Client: The target is a DinB superfamily protein from Flavobacteriales.

Target sequence: MRKEDLSKTEFNPYYQTYIDKSGDLTLHSGLKINGDKTIAFLESIPEEKLEYRYVEGKWTIKEIILHLIDTERIFAYRALCIARHDQSVFPGFDQDEYVVQSNANQRHIDSLIDEYKAVRHSTIILFGSMLSTDLCRIGTASESDISPRAIAFITIGHENHHCDIIKERYL

Starting minibinder: MFDLDDENPSEEELREEAAYFGRVLAEYAASMGKDPNPVLSPDDAAQLDKLIKKAQAGTLTPEQRKRFGKLQRRIARRMARR

Backbone model:
């Protein structure tokens, strides 16, 4: 499956920019290859930049990494539930409060990268277990319709968006 | 502007809140993909869009009214941090 296979009914238009940033790979290859690219990039960040804020009130690089990890867990949970025919309406989450409560800056970068790897590995296995009919199933998150396959491309595009922010504003 | 501690706004107050946050949403949509630090995440923008429409139609459930209030407070915090 590719991002071009997505129907407009499988995601809210506000996610389009993340889907556009997800690259040209298939869903399964994209999760693996983009994950490896992200790990290599995170490992390359100079130690002295990890707690830098380019403007007061902006996240540090550690906080951005933590936000990627938290977001992927939440998105993977939504994808899991939708694939299981769970009819629940899944709420949004307060990403700023999650970062505040995370204590990300007190963590070593190796610990954050290890957690990113573990979460991505779990995501890859979860999506790899889904049938084509599961991947196309429609559920509701943040008051809007979404499919597991849309979540996968949004996850890839979301991490690429934040890596571009790090390159452009922090490095 | 709005009393964010009021848990029981009138239907007219809800429509006024919806109009205000509709403008916030329109600004986000106009800047989508271009603003590196928007006041809304896409997840919040999607939620806000649906809740605004229900507030304008007078069809918010009690649970949706609570979510709308929480979302308003979150947005206000982000706007204050800019």
């Amino acid at each position: 499956m590719r991002k071009e296979d997505l129907s407009k009914t499988e995601f809210n238009p506000y996610y389009q920019t993340y889907i556009d940033k997800s690259g040209d790979l298939t869903l399964h290859s994209g999760l693996k290859i983009n994950g490896d690219k992200t790990i290599a990039f995170l490992e390359s960040i100079p130690e002295e930049k990890l707690e830098y804020r380019y403007v007061e009130g902006k996240w540090t690089i550690k906080e951005i990494i933590l936000h990627l990890i938290d977001t992927e867990r939440i998105f993977a949970y939504r994808a899991l539930c939708i694939a299981r025919h769970d009819q629940s309406v899944f709420p949004g989450f307060d990403q700023d409060e999650y970062v505040v409560q995370s204590n990300a800056n007190q963590r070593h970068i190796d610990s954050l990268i290890d957690e990113y790897k573990a979460v991505r590995h779990s995501t890859i296995i979860l999506f790899g277990s889904m049938l084509s009919t599961d991947l196309c199933r429609i559920g509701t998150a943040s008051e809007s319709d979404i499919s597991p396959r849309a979540i996968a491309f949004i996850t890839i595009g979301h991490e690429n968006h934040h890596c571009d922010i790090i390159k452009e504003r922090y490095l | 502007m709005f009393d964010l501690d009021d848990e029981n706004p009138s239907e007219e107050e809800l429509r006024e809140e919806a109009a205000y946050f509709g403008r916030v949403l329109a600004e986000y949509a106009a800047s989508m993909g271009k603003d590196p630090n928007p006041v809304l995440s896409p997840d919040d923008a999607a939620q806000l869009d649906k809740l605004i429409k229900k507030a304008q139609a007078g069809t918010l459930t009690p649970e949706q009214r609570k979510r709308f209030g929480k979302l308003q407070r979150r947005i206000a915090r982000r706007m204050a941090r800019r």

Consultant: Every structure and binding effect discussed here is a computed prediction rather than a measurement.

Client: How would D49->N change the binder's predicted engagement with the target?

Consultant: Predicted engagement stays about the same. The mutation removes a negative charge from helix 2, but neither version has a reliable placement on the target, so there are no contacts to compare. The starting design remains the current lead.

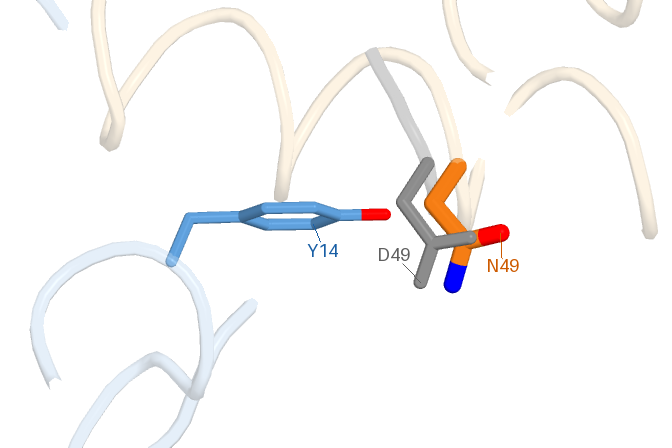
D49->N near target Y14, with the old side chain in gray, the new one in orange and target residues in blue. Each close-up shows one of several predicted models, with close polar atoms joined by dashes; the description keeps to bonds found in a majority of the models.

Client: Does D44->T with A46->V reduce predicted binding?

Consultant: Yes, in the prediction. Both put branched side chains into helix 2, which generally suits a helix less well, but with the placement still uncertain, the cause is unknown. Both are dropped.

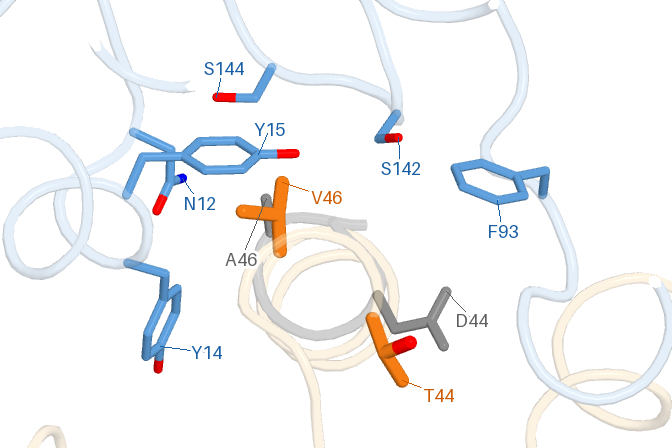
D44->T and A46->V with target N12, Y14, Y15, F93, S142 and S144.

Client: Would A45->S be expected to raise or lower binding?

Consultant: Lower it, most likely. Serine adds a hydroxyl to helix 2, but again there is no dependable interface to explain the result. A45 stays.

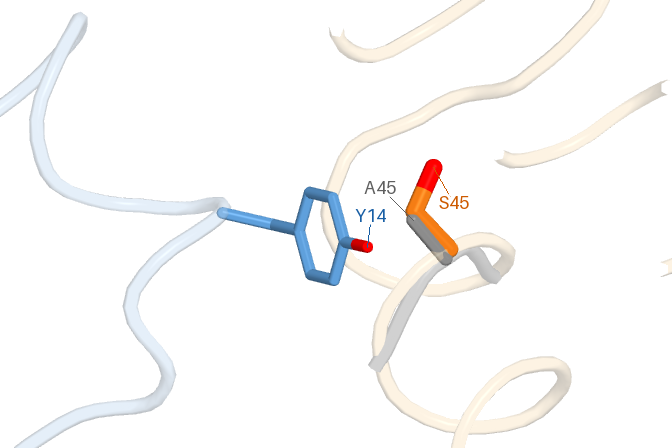
A45->S beside target Y14.

Client: How would P36->V with K50->E change engagement?

Consultant: Predicted engagement strengthens greatly, and the binder now takes up a well-defined position. In the loop, V36 nestles among target Y54, K58, W59, I64 and I165, and its backbone hydrogen-bonds to Y54. In helix 2, E50 hydrogen-bonds to target N12 and lies against E143 and S144. Valine suits that largely hydrophobic patch and has the backbone NH that proline lacks, but either mutation could be responsible. The pair becomes the current lead.

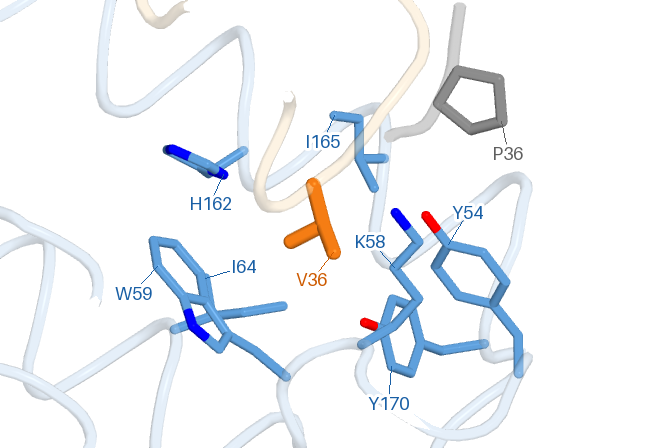
P36->V with target Y54, K58, W59, I64 and I165, the old binder laid onto the new pose.

Client: Does D43->S reduce predicted binding?

Consultant: Yes, modelled binding falls sharply. D43, in helix 2, hydrogen-bonds to target Y15 and S142 and forms a salt bridge with target R78. With serine, the placement becomes uncertain again, which suggests the site needs aspartate's charge, reach or both. D43 stays.

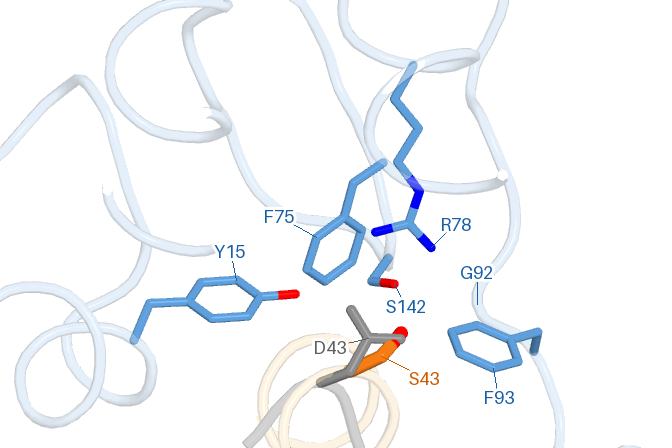
D43->S with target Y15, R78 and S142, the variant laid onto the earlier pose.

Client: Relative to the current lead, would Q47->M be expected to raise or lower binding?

Consultant: Raise it, the prediction says. Both side chains rest against target S142 and E143 from helix 2, and binder D49 gains a hydrogen bond to target N12. Methionine may fit more snugly, though the unchanged neighbors offer little explanation. M47 joins the lead.

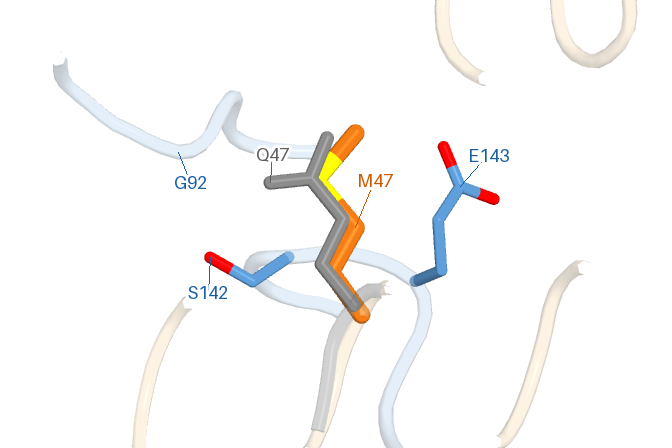
Q47->M with target G92, S142 and E143.

Client: What would S41->A, D49->K and R74->E together do to engagement?

Consultant: They are predicted to weaken it greatly, leaving no reliable placement. In the lead, loop residue S41 grazes target Q95, D49 bonds to target N12 and contacts Y14, and R74 in helix 3 lies against target D94. Reversing the charges could disrupt the N12 bond and set an acid beside D94, but the effects cannot be separated. None is kept.

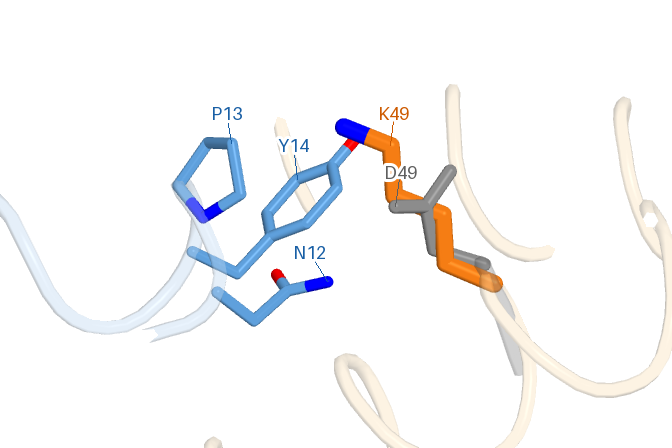
D49->K with target N12, P13 and Y14, the variant laid onto the earlier pose.

Client: Does G33->Q with N37->V reduce computed binding?

Consultant: Yes, heavily, as modelled. G33 skims target K21, H161 and I165, whereas Q33 finds no lasting partner. N37 hydrogen-bonds to the backbone of target G57 and leans on K58 and W59; valine's side chain cannot make that bond and meets I165 instead. Binder K34, D35 and V36 also lose their polar links to target R169, K58 and Y54. The loop appears to slip, and new contacts from binder Y28 and M32 do not compensate. Both mutations are dropped.

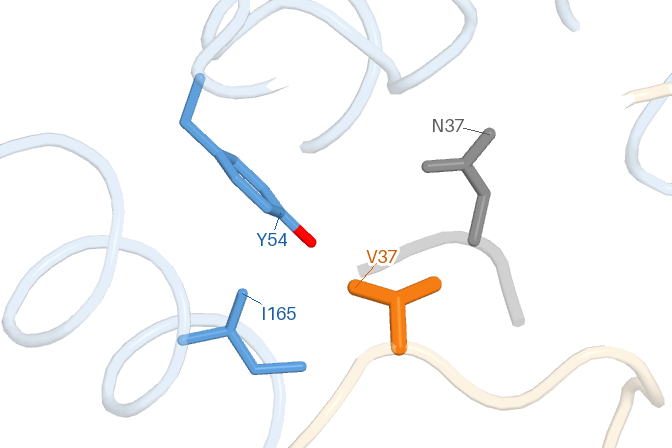
N37->V with target Y54 and I165, the old binder laid onto the new pose.

Client: Would N37->D alone be expected to raise or lower binding?

Consultant: Lower it, most likely, and by a lot. D37 gains a salt bridge with target K58 but loses the G57 bond and the W59 contact. Binder V36 also loses its bond to target Y54 and its contact with K58 and W59. Aspartate, like valine, lacks a side-chain hydrogen-bond donor, so asparagine's amide probably holds the loop in place. N37 stays.

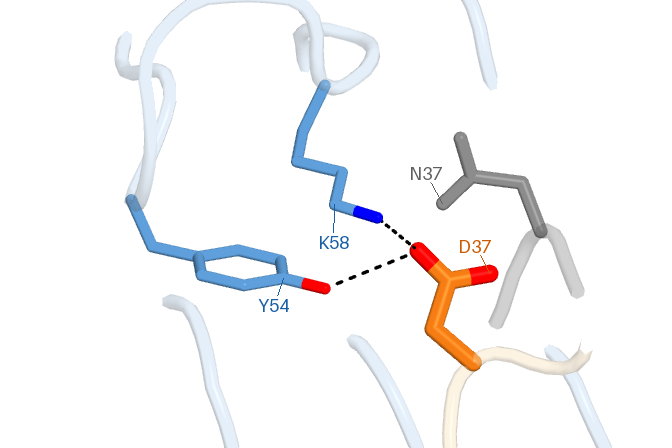
N37->D with target Y54 and K58, the old binder laid onto the new pose.

Client: How would D35->Y, S41->Q and R81->H change engagement?

Consultant: Predicted engagement weakens greatly, and the placement is no longer dependable. In the lead, D35 hydrogen-bonds to target Y54 and pairs with K58, while S41 and R81 only brush target Q95 and D96. Losing the acid is a plausible cause, but this trial does not isolate it. The lead is unchanged.

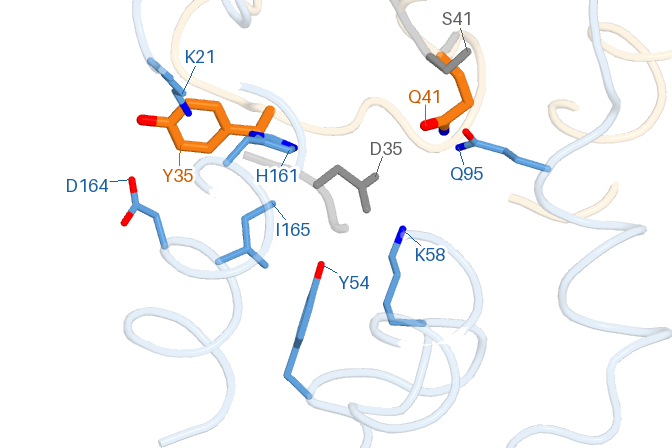
D35->Y and S41->Q with target K21, Y54, K58 and Q95, the variant laid onto the earlier pose.

Client: Does D35->N by itself reduce modelled binding?

Consultant: Yes, a large drop is predicted. N35 gives up target Y54 and K58 for hydrogen bonds to K21, E168 and R169, and binder V36 loses its hold on Y54 and K58 too. The shape is nearly the same, so the negative charge seems to be what keeps the loop seated. D35 stays.

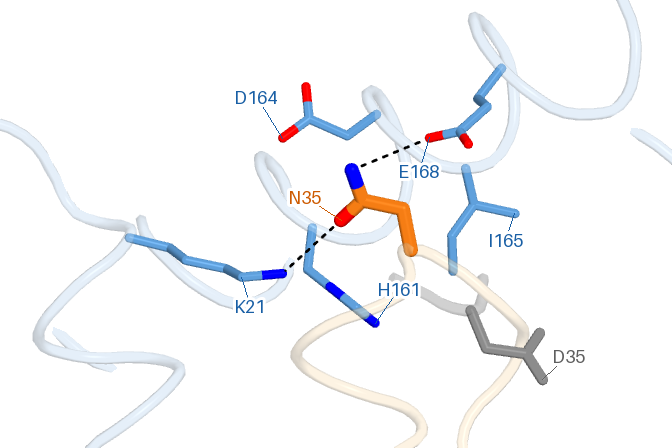
D35->N with target K21, H161 and E168, the old binder laid onto the new pose.

Client: Would V36->D, D43->F and D49->N together be expected to raise or lower binding?

Consultant: Lower it substantially, by the prediction. D36 hydrogen-bonds to target Y54, Y170 and the W59 backbone, but brings a charge into a largely hydrophobic patch. F43 reaches target Y15, Y18, T71, F75, I154 and H158 while forfeiting aspartate's hydrogen bonds and salt bridge. N49 keeps target Y14 but loses N12. The new contacts apparently fail to repay these costs, though no single mutation can be blamed. All are dropped.

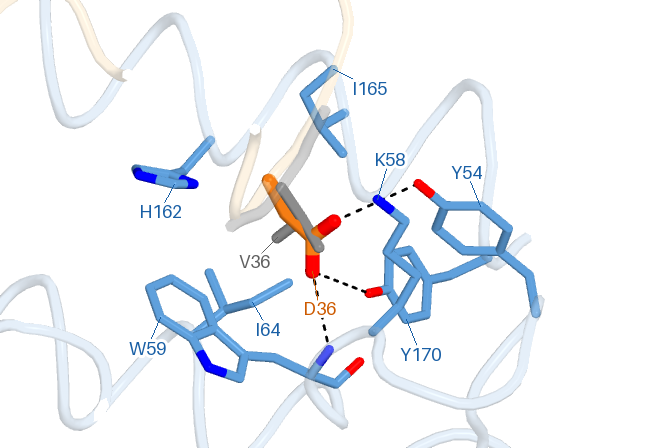
V36->D with target Y54, K58, W59, I64 and Y170.

Client: How would R67->K change engagement?

Consultant: Predicted engagement is essentially unchanged. From helix 3, either side chain forms a salt bridge with target E143, so a positive charge seems sufficient. Elsewhere, binder Y28 and M32 gain contacts while D43 loses its bond to target S142. The lead keeps R67.

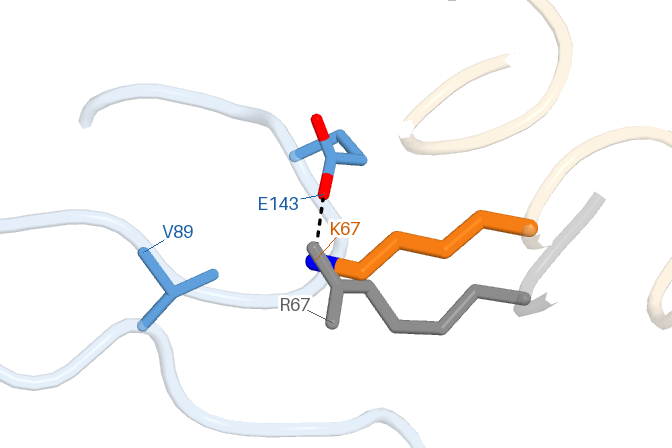
R67->K with target V89 and E143.

Client: Does P42->M reduce computed binding?

Consultant: No, it increases predicted binding. Near the start of helix 2, proline contacts target Y15 and Y18. Methionine keeps both and extends to F75, I154 and H158, while binder D43 gains contact with F75. The long, flexible side chain probably fills a hydrophobic pocket that F43 also reached, this time with D43 intact. M42 is carried forward.

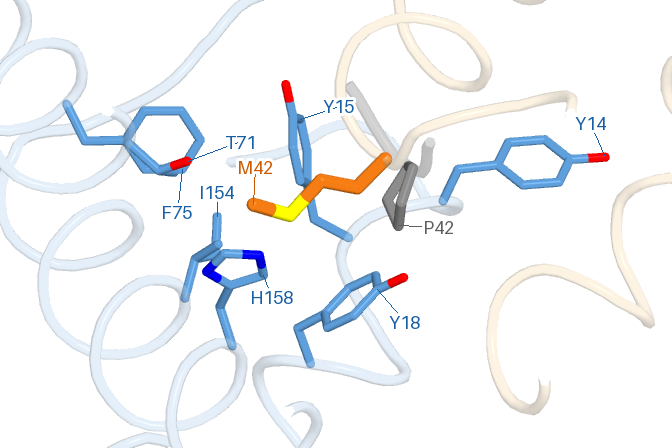
P42->M with target Y15, Y18, F75, I154 and H158.

Client: Would E11->P, G33->D and R74->L be expected to raise or lower binding?

Consultant: Raise it, most likely. Position 11, in helix 1, stays clear of the target. D33 turns a glancing contact with target K21 into a salt bridge, and L74 touches target D94 more lightly than arginine does. Binder Y28 gains a hydrogen bond to target Y18, which M32 also now contacts. The salt bridge is an appealing explanation, but the credit belongs to the set, which enters the lead.

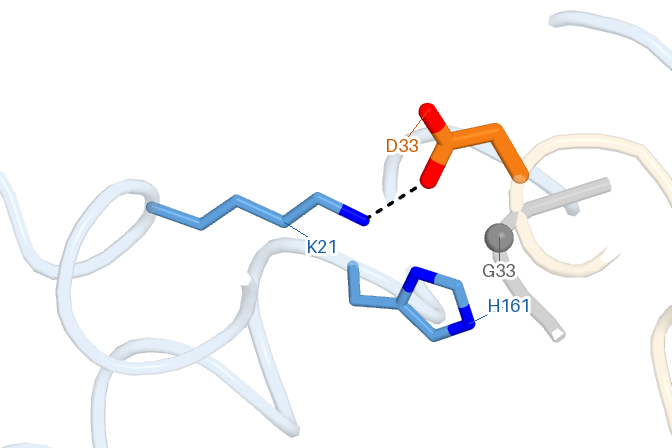
G33->D with target K21 and H161.

Client: How would D43->N change engagement?

Consultant: It weakens predicted engagement. N43 keeps the hydrogen bonds to target Y15 and S142, but the salt bridge with target R78 becomes a hydrogen bond, and binder Y28 loses target Y14 and Y18. As with serine, the missing charge is a likely cause. D43 stays.

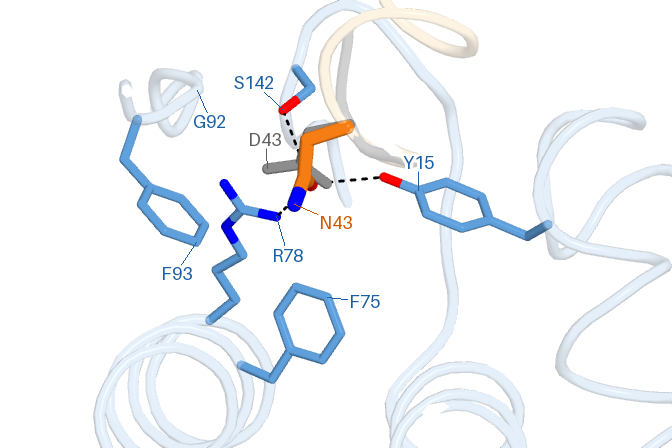
D43->N with target Y15, F75, R78 and S142.

Client: Which design is best overall, and what does this target want?

Consultant: The current lead, carrying E11->P, G33->D, P36->V, P42->M, Q47->M, K50->E and R74->L. It has a confidently modelled interface and is predicted to bind far better than the start.

Final sequence: MFDLDDENPSPEELREEAAYFGRVLAEYAASMDKDVNPVLSMDDAAMLDELIKKAQAGTLTPEQRKRFGKLQRLIARRMARR

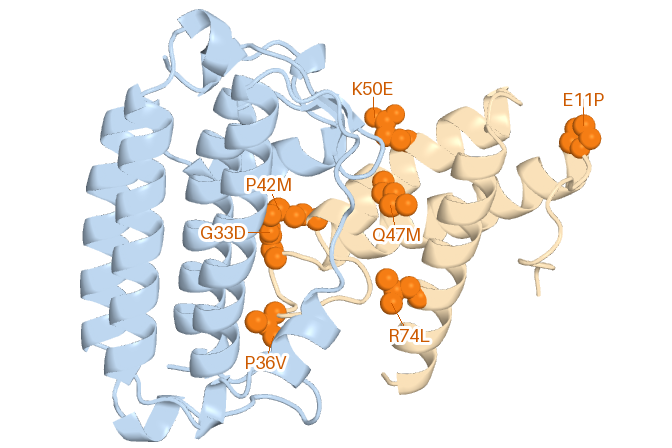
The final complex, with the target in pale blue, the binder in pale orange and side chains that differ from the start as orange spheres.

Consultant: In the binder's loop, the predictions favor an acid at 35 for target K58, a compact hydrophobic residue at 36 near target W59, I64 and I165, and asparagine at 37 for the target's G57 backbone. In helix 2, they favor a long hydrophobic side chain at 42 reaching target F75 and I154, aspartate at 43 for target Y15, R78 and S142, and methionine at 47. Binder 67 can be arginine or lysine opposite target E143. Acids at 33, facing target K21, and at 49 and 50, facing target N12, also fit, though their support, like V36's, comes from combined mutations.

The predictions argue against neutralizing D35 or D43, replacing N37's amide, or accepting new contacts that pull the loop away from target Y54, K58 and W59.